Target, small ribosomal subunit protein bS6 from Rickettsia prowazekii: MSFYESVFIIRQDVSLNDIDKIVDDFTKIIKDNNGTIIKKEYWGLRTLAYKIGNNKKGHYYFLGIDITSNVKEELERKMKLNENIIRFLTIKADSISSEPSPILKNQSTENTPVIDVTINN

Starting binder, a nanobody (VHH): EVQLVESGGGLVQAGGSLRLFCAASGFNFPFLLTAWLRQAPGKRREWVAYIQDDGSTNYADSVRDRFTISRDNAKNTVSLQMNSLKPEDTAIYFCAASNVFVIRRGRRSYPLHHWGQGTQVTVSS

Predicted complex (target, then binder):
Amino acid sequence: MSFYESVFIIRQDVSLNDIDKIVDDFTKIIKDNNGTIIKKEYWGLRTLAYKIGNNKKGHYYFLGIDITSNVKEELERKMKLNENIIRFLTIKADSISSEPSPILKNQSTENTPVIDVTINN
Amino acid sequence: EVQLVESGGGLVQAGGSLRLFCAASGFNFPFLLTAWLRQAPGKRREWVAYIQDDGSTNYADSVRDRFTISRDNAKNTVSLQMNSLKPEDTAIYFCAASNVFVIRRGRRSYPLHHWGQGTQVTVSS
């Protein structure tokens, strides 16, 4: 088991139902193979640095995960094959920060109420 | 920019039912968690129900079996069905949402960064 950070970009025009299904499919691969999703972030619909096909924006997702290298390979294989994923990058990390990523710090986090959810796996 | 808008509040007699709706306006964004919270006069705001992106739900003990949270992704709305209402359910009800969780102390922590303006629910005797 090793820590990885994975960022993937979903096409701008994908419906909310399809976005939820895509993300659930990826997280299910991790969960079904005894991996842990330590941090999950939606970074928003953001302008791409370069157009990718006809896409000018994309839905950015971040996963901080604890998985085996075999699970990482399967995850990347599924991302590569999914026509709705326009780009992804997964890198090995020494640790996964317990703080929200800096890209989300524009949101007011001071005095922000928190809901804590028990993990059932 | 995401804005949350609550609707469906009003006056209802004890024992009655009411359905609240929360819609995201502006850009339609998926949320990792959407919650209903309430604040009665002179009391602290408390969560009453939440739904996660995987469809998992949870309820505060005071509303369990009486309230049902559900999500309609086609309409990008979350609703709260409130049955068997009691005068103590009288409050301003807020919709709130998070697009992040981090594991802390073995639990997923969802900061509620997005809020609606609230809708009044009044339950008369």
């Amino acid at each position: 088991m090793s820590f990885y950070e994975s960022v993937f970009i979903i096409r701008q025009d994908v419906s909310l139902n399809d976005i939820d299904k895509i993300v659930d499919d990826f997280t299910k691969i991790i969960k079904d193979n005894n991996g842990t999703i330590i941090k999950k972030e939606y970074w928003g619909l953001r302008t791409l640095a370069y157009k990718i096909g006809n896409n000018k924006k994309g839905h950015y997702y971040f996963l901080g995960i604890d998985i085996t290298s075999n699970v990482k390979e399967e995850l990347e294989r599924k991302m590569k094959l999914n026509e709705n994923i326009i780009r992804f990058l997964t890198i090995k990390a020494d640790s996964i920060s317990s703080e929200p990523s800096p890209i989300l710090k524009n949101q007011s986090t001071e005095n922000t109420p928190v809901i804590d959810v028990t993990i059932n796996n | 920019e995401v804005q949350l808008v609550e609707s469906g509040g009003g006056l209802v007699q004890a024992g009655g039912s009411l359905r609240l709706f929360c819609a995201a306006s502006g850009f339609n964004f998926p949320f990792l968690l959407t919650a209903w919270l309430r604040q009665a006069p002179g009391k602290r705001r408390e969560w009453v129900a939440y739904i996660q992106d995987d469809g998992s739900t949870n309820y505060a003990d005071s509303v369990r079996d009486r309230f049902t949270i559900s999500r309609d992704n086609a309409k990008n709305t979350v609703s709260l069905q409130m049955n068997s209402l009691k005068p103590e359910d009288t409050a301003i009800y807020f919709c709130a949402a998070s697009n992040v969780f981090v594991i802390r102390r073995g639990r997923r922590s969802y900061p509620l960064h997005h809020w609606g303006q609230g809708t009044q629910v009044t339950v008369s005797s």

The nanobody's long CDR3 pairs backbone to backbone with two stretches of the target, Ile38 to Tyr42 and Pro113 to Val117. CDR1 and nearby framework residues meet the target helix carrying Leu16, Ile19 and Asp20, while CDR2 reaches target Lys40, Ile115 and Val117. Numbering is sequential along each chain and follows no antibody scheme. All structures and effects on binding are computed estimates, and none has been measured. Each variant is made from the baseline, the best design so far, and compared with it.

Leu112Val shortens a CDR3 residue that rests against target Pro113 and Ile115 and shares a backbone hydrogen bond with that proline. The likely effect is that binding gets weaker. Valine keeps these contacts, but the nanobody shifts and its Asp53 loses a salt bridge to target Lys40. A shorter side chain that branches near the backbone may reach the same surface only by displacing other parts of the interface.

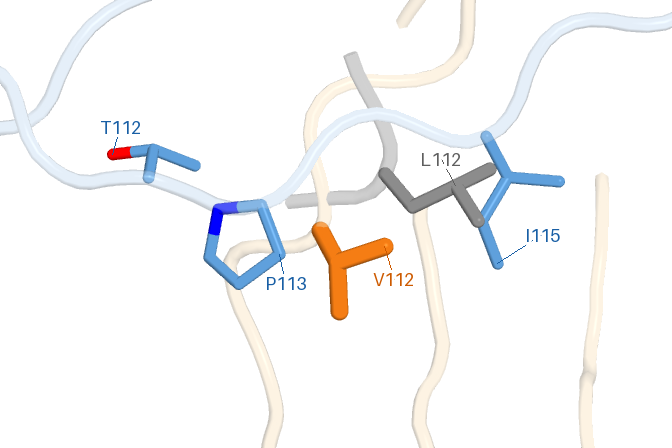
Leu112Val beside target Thr112, Pro113 and Ile115, with the old side chain gray, the new one orange and target residues blue. Throughout, dashed lines are the polar contacts of just the one model drawn; some don't hold up in repeat predictions, and the text doesn't count them.

Asn28Ser alters a CDR1 residue that only grazes target Leu16. Binding rises, per the model, and this variant becomes the baseline. Serine lightly brushes target Tyr42, and binder Gln52 now lies against target Val117. A smaller polar residue may sit more easily at this edge, though its own contacts do little to explain the gain.

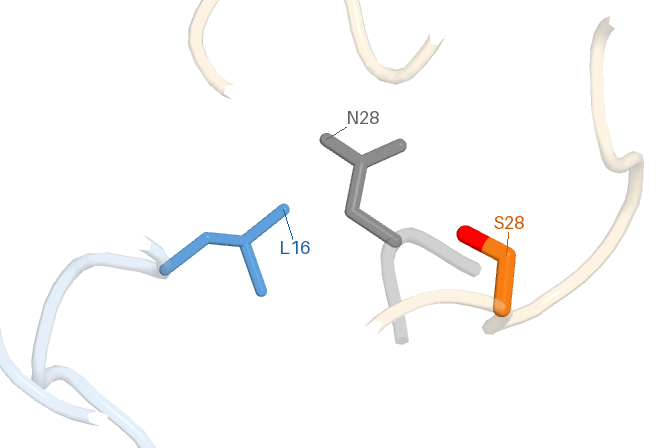
Asn28Ser near target Leu16.

Phe29Val and Tyr110Trp come together. In CDR1, Phe29 skims target Leu16 and Tyr42; in CDR3, Tyr110 pairs with the backbone of target Ile115 and leans on Val117. The modelled interface is plausibly much less stable. Valine makes no lasting contact, while tryptophan keeps the pairing and covers both target side chains. Binder Gln52 comes away from target Val117. Either the lost CDR1 ring or the added CDR3 bulk could be responsible.

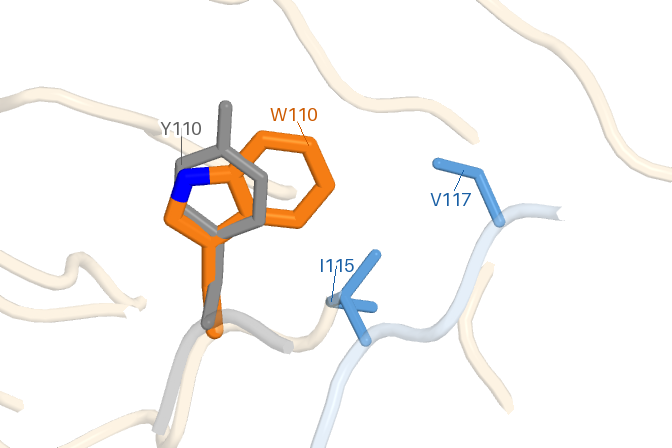
Tyr110Trp with target Ile115 and Val117, the old binder superimposed on the new pose.

Tyr50Met replaces a CDR2 ring lying on target Ile115 and Val117. It is paired with Arg108Ser in CDR3, where arginine bonds to the backbone of target Val117, contacts Ile119 and sits near the like charge of Lys31. According to the prediction, this variant binds far worse than the baseline. No reliable bound arrangement emerges, so there are no new contacts to read. Removing the ring from a hydrophobic patch may be costly, but the substitutions cannot be separated.

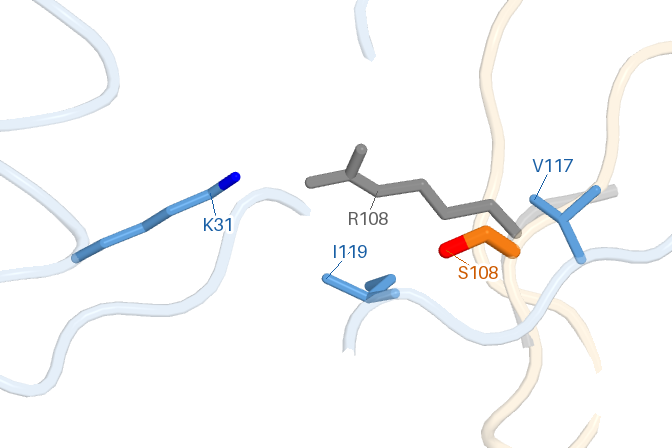
Arg108Ser with target Lys31, Val117 and Ile119.

Arg108Leu alone replaces the same arginine, next to target Lys31, Val117 and Ile119, with an uncharged aliphatic residue. The expected effect is that binding gets much weaker. Again the nanobody cannot be placed with confidence. Removing a possible charge repulsion is apparently not sufficient here, even when the replacement looks suited to a neighbouring isoleucine.

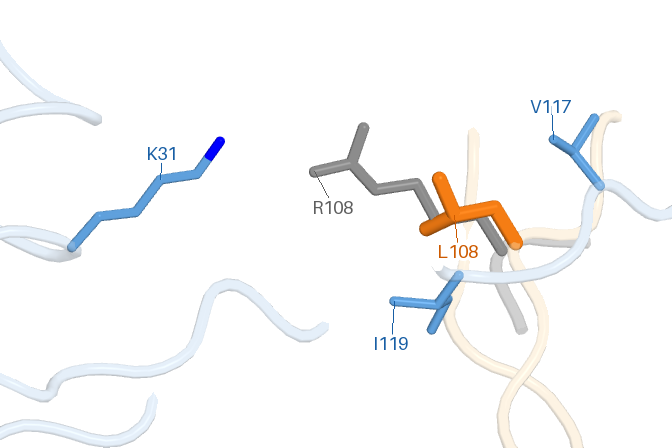
Arg108Leu with target Lys31, Val117 and Ile119.

Arg104Thr and Leu112Ile both fall in CDR3. Arg104 donates a hydrogen bond to the backbone of target Ser98, and Leu112 sits on target Pro113 and Ile115. Binding drops, per the model. Threonine only brushes target Ile38 and Ser98, and isoleucine keeps target Ile115 but loses its packing and backbone bond with Pro113. The nanobody shifts, breaking the salt bridges from its Asp53 to target Lys40 and its Arg71 to target Adp20's position on the helix. The resemblance to Leu112Val suggests that early branching fits poorly, although the lost arginine may also matter.

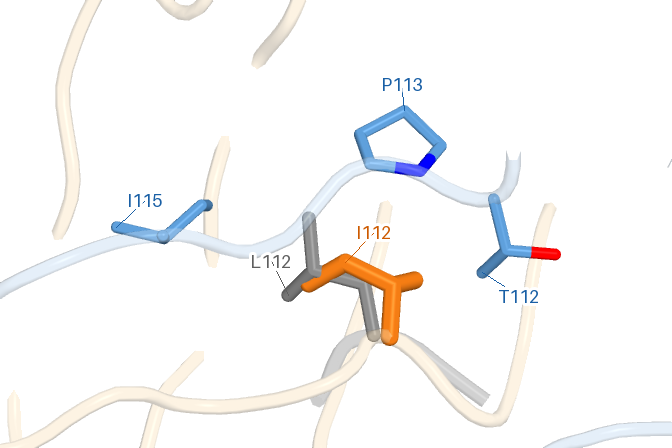
Leu112Ile with target Thr112, Pro113 and Ile115, the old binder superimposed on the new pose.

Leu112Tyr puts a large ring with a hydroxyl where leucine meets target Pro113 and Ile115. The predicted interface is much less stable. Tyrosine spreads across target Pro113, Val114 and Ile115, but the backbone bond disappears. Farther off, binder Arg71 and Asn73 lose their polar links to the target helix at Asn17 and Asp20. Making room for the ring seems to cost more than its extra packing returns.

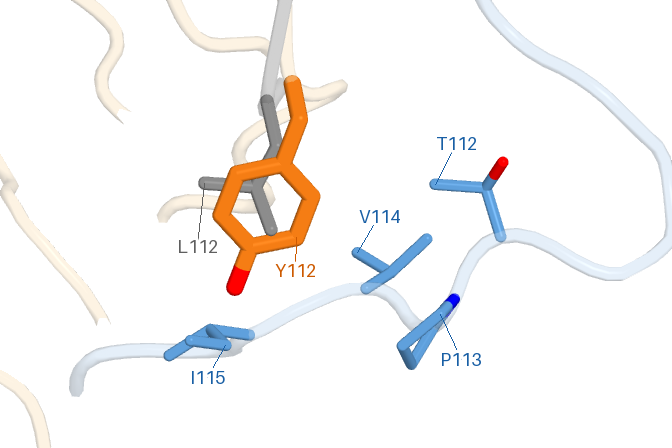
Leu112Tyr with target Pro113, Val114 and Ile115, the old binder superimposed on the new pose.

Pro30Ile changes a CDR1 residue resting on target Leu16 and Tyr42. According to the prediction, this variant binds better than the baseline, and it is carried forward along with Ser28. Isoleucine retains those partners and also reaches target Ile19 and Tyr61. It probably fills the hydrophobic patch between helix and sheet more completely than the compact proline ring does.

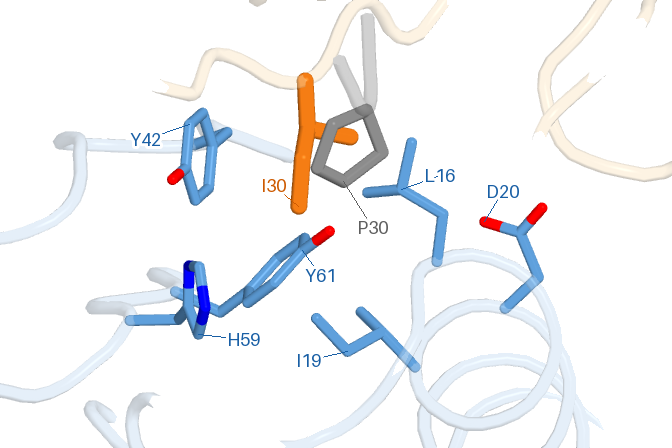
Pro30Ile among target Leu16, Ile19, Tyr42 and Tyr61.

Phe101Met and Arg108Tyr alter both arms of CDR3. Phe101 lies against target Ile37, Lys39 and Lys40 and pairs with the backbone of the last; Arg108 still contacts target Val117 and Ile119, close to Lys31. The likely effect is that binding gets stronger, and both substitutions join the baseline. Methionine keeps the backbone bond but packs only against target Lys40. Tyrosine preserves the contacts with target Val117 and Ile119 without placing a positive charge near Lys31. Binder Trp47 and Gln52 also settle onto target Ile115 and Val117, respectively. Charge relief may contribute, but Arg108Leu suggests that the particular replacement matters, and neither substitution can be credited alone.

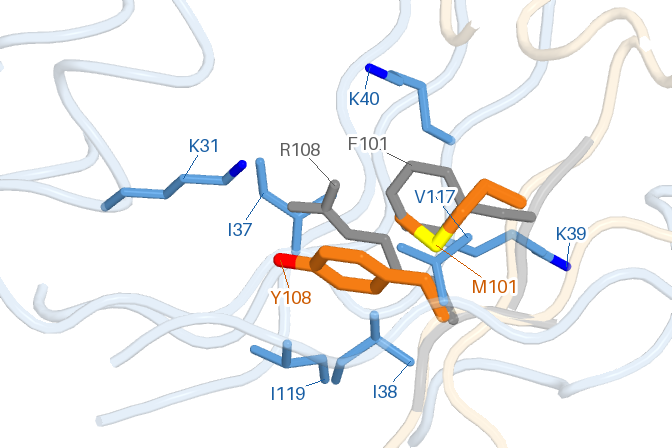
Arg108Tyr and Phe101Met with target Lys31, Ile37, Lys40, Val117 and Ile119.

Arg104Gln and Ser109Tyr replace CDR3 side chains that hydrogen-bond to the target, the arginine to the Ser98 backbone and the serine to Asp116. Modelled binding drops. Glutamine stays only loosely in touch with target Ser98, and tyrosine lies against target Asp116 without bonding to it. The loss of these polar links is a plausible cause, despite a new hydrogen bond from binder Arg107 to target Thr118.

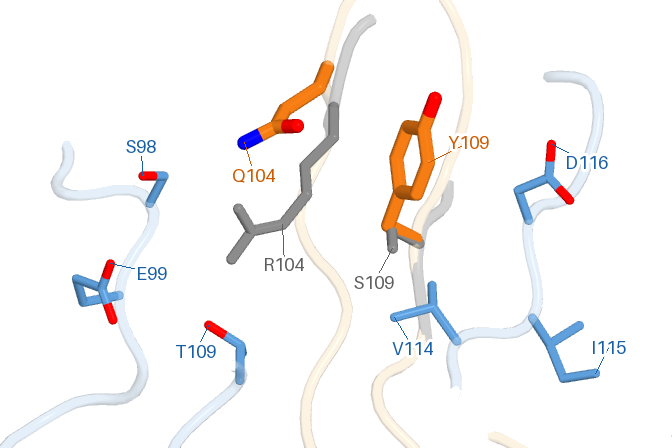
Ser109Tyr and Arg104Gln with target Ser98, Glu99 and Asp116.

Gly106Lys and Tyr108Val sit near the CDR3 turn, where Gly106 grazes target Ile119 and Tyr108 contacts target Val117 and Ile119. The computed interface is plausibly far less stable. Lysine remains peripheral, and valine keeps the backbone bond while packing against both target residues, though binder Gln52 loses target Val117. These contacts hardly explain so large a change. The turn may need glycine's flexibility, or position 108 may disfavor aliphatic residues, as leucine there also suggests.

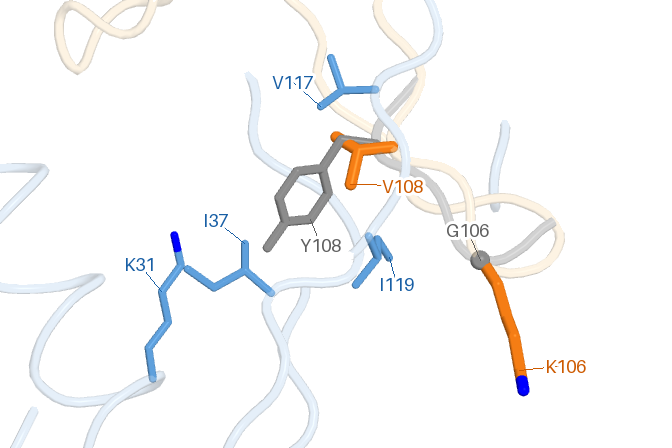
Tyr108Val and Gly106Lys with target Lys31, Ile37, Val117 and Ile119.

Phe29Ile and Leu32Glu change CDR1 residues that lie against target Tyr42 and Lys40, respectively. According to the prediction, this variant binds far worse than the baseline. Isoleucine still meets target Tyr42, and glutamate adds a salt bridge to target Lys40 and a hydrogen bond to Tyr61. However, binder Asp53 now sits near the like charge of target Asp24, and binder Trp47, Arg71 and Asn73 each give up contact. An attractive local charge pair may be outweighed by disruption elsewhere, which either substitution could cause.

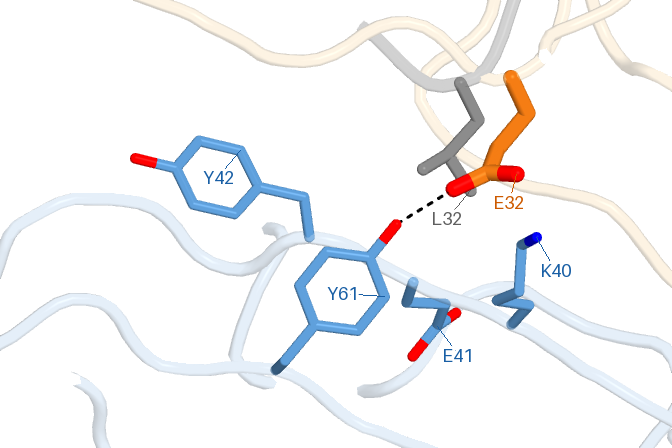
Leu32Glu with target Lys40, Glu41, Tyr42 and Tyr61.

Leu112Phe brings a nonpolar ring to the CDR3 position over target Pro113 and Ile115. Binding drops, per the model. Phenylalanine keeps both the packing and the backbone bond; nearby, binder Tyr110 gains target Ile115 while binder Gln52 loses target Val117. The contacts offer no clear cause, but the ring may fit this surface less comfortably than leucine.

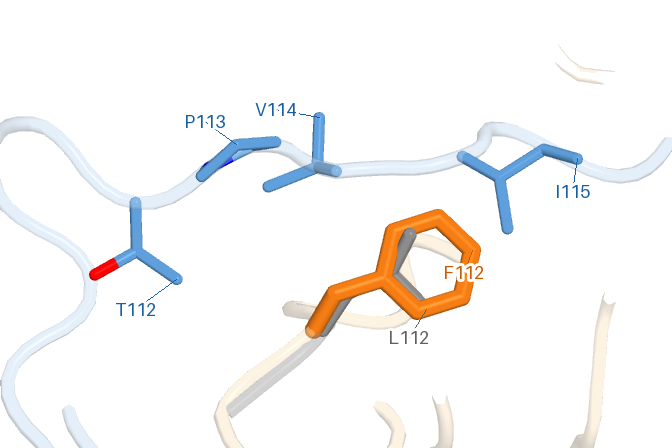
Leu112Phe with target Thr112, Pro113, Val114 and Ile115.

Ile30Gly removes the CDR1 side chain among target Leu16, Ile19, Tyr42 and Tyr61. Alongside it, Ile103Thr alters a CDR3 residue that pairs with the backbone of target Ile38 and packs against Ile38 and Ile119. The predicted interface is much less stable. Glycine has no persistent contact, and threonine keeps the pairing but trades its packing for hydrogen bonds to the target backbone at Ile37 and Ile38. The nanobody shifts, and its Phe29, Leu33 and Gln52 lose their packing too. New polar contacts probably cannot make up for hydrophobic contact lost in two separate places.

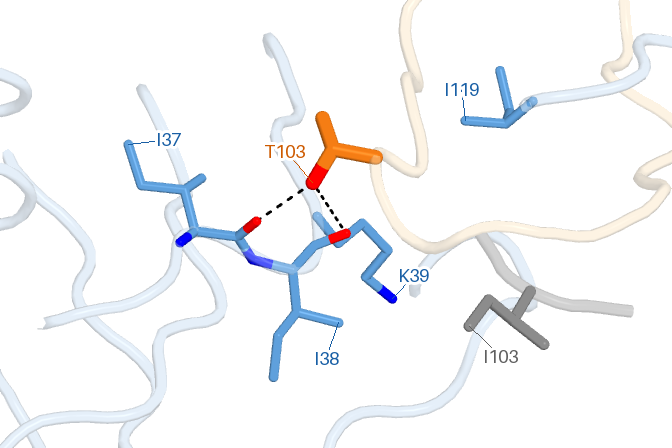
Ile103Thr with target Ile37, Ile38, Lys39 and Ile119, the old binder superimposed on the new pose.

Leu112Ser places a small polar residue where leucine covers target Pro113 and Ile115. According to the prediction, this variant binds far worse than the baseline. No dependable placement on the target is found. Serine presumably offers too little nonpolar surface to hold this end of CDR3 down.

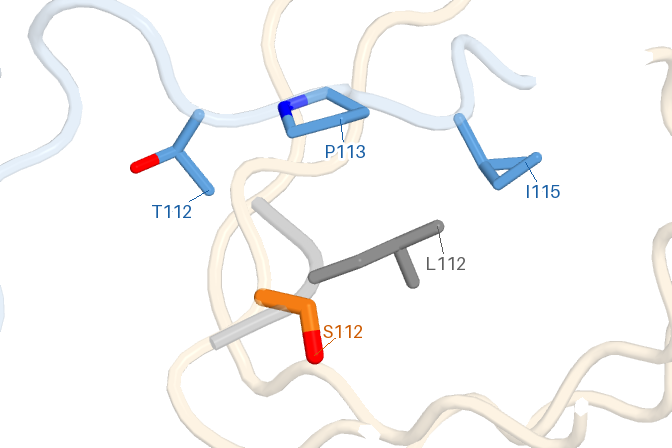
Leu112Ser with target Thr112, Pro113 and Ile115, the variant superimposed on the earlier design's pose.

Arg104Leu and Arg107Leu remove positive charges from the CDR3 tip. Arg104 bonds to the backbone of target Ser98, and Arg107 lies along target Asp116 and forms a salt bridge with it. The expected effect is that binding gets much weaker. Leu104 merely brushes target Ser98, while Leu107 still touches target Asp116 but cannot balance its charge. This polar, acidic part of the target seems to suit arginine, though the share of each substitution is unknown.

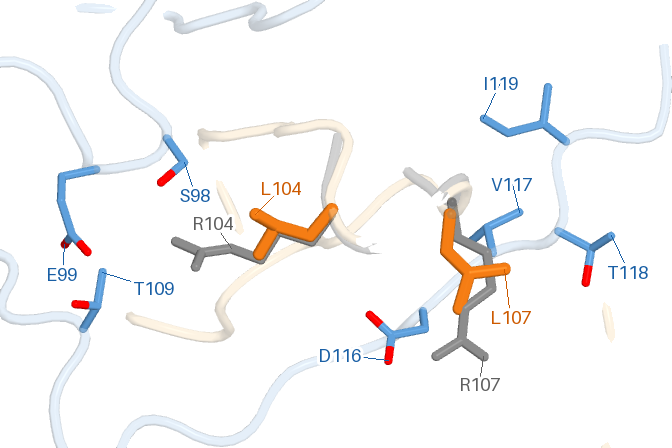
Arg107Leu and Arg104Leu with target Ser98, Glu99, Asp116 and Thr118.

Tyr108Asn and Ser109Gly shrink adjacent CDR3 residues, the first in contact with target Val117 and Ile119, the second hydrogen-bonded to target Asp116. The likely effect is that binding gets neither stronger nor weaker, so the baseline stays. Asparagine keeps tyrosine's contacts, while glycine gives up the hydrogen bond and binder Leu112 loses its packing against target Pro113. Binder Arg104 now reaches target Val114 and forms a salt bridge with Asp116, which may compensate.

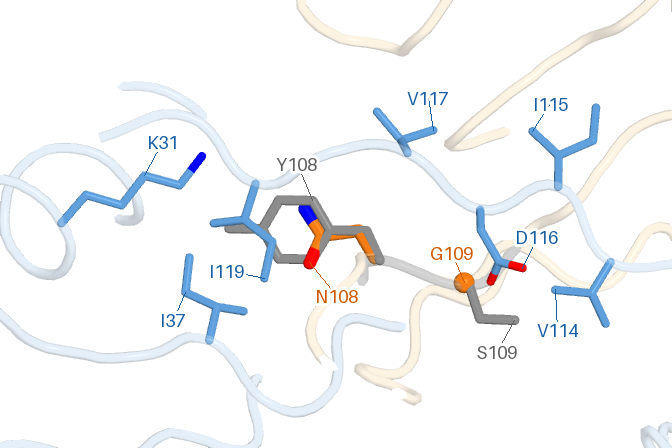
Tyr108Asn and Ser109Gly with target Val114, Asp116, Val117 and Ile119.

The best design overall carries Asn28Ser, Pro30Ile, Phe101Met and Arg108Tyr. It is predicted to bind far better than the starting nanobody, and its interface is modelled with confidence.

Final sequence: EVQLVESGGGLVQAGGSLRLFCAASGFSFIFLLTAWLRQAPGKRREWVAYIQDDGSTNYADSVRDRFTISRDNAKNTVSLQMNSLKPEDTAIYFCAASNVMVIRRGRYSYPLHHWGQGTQVTVSS

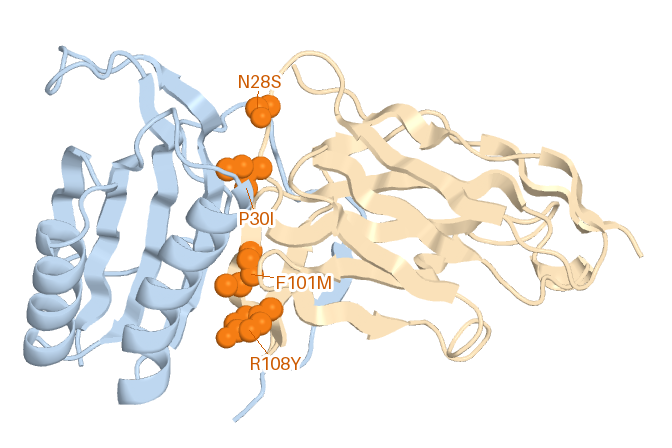
The whole final complex, with the target pale blue, the binder pale orange and the side chains that differ from the start shown as orange spheres.

Against this target, the predictions favor a CDR3 that keeps its backbone pairing on both sides: binder positions 99, 101 and 103 with target Tyr42, Lys40 and Ile38, and binder positions 108, 110 and 112 with target Val117, Ile115 and Pro113. Around that pairing they favor hydrophobic side chains of closely matched shape. The clearest cases are isoleucine at binder position 30, between the target's helix and sheet, and leucine at 112, where valine and phenylalanine fare worse and tyrosine and serine far worse. At the edge of CDR1, serine is preferred to asparagine at 28.

The other preferences rest mostly on paired substitutions and are less certain. On the binder, the predictions favor Met101 together with Tyr108, and keeping Phe29, Leu32, Tyr50, Ile103, Gly106 and Tyr110. They also favor Arg104 and Arg107 facing target Ser98 and Asp116. Binder position 108 appears to suit an uncharged residue with a polar group, such as tyrosine or asparagine, although serine fares badly in combination with Tyr50Met. The predictions argue against leucine or valine at 108, against making the CDR3 tip hydrophobic, and against changes that gain a local contact at the expense of the salt bridges from binder Asp53 and Arg71 to target Lys40 and Asp20.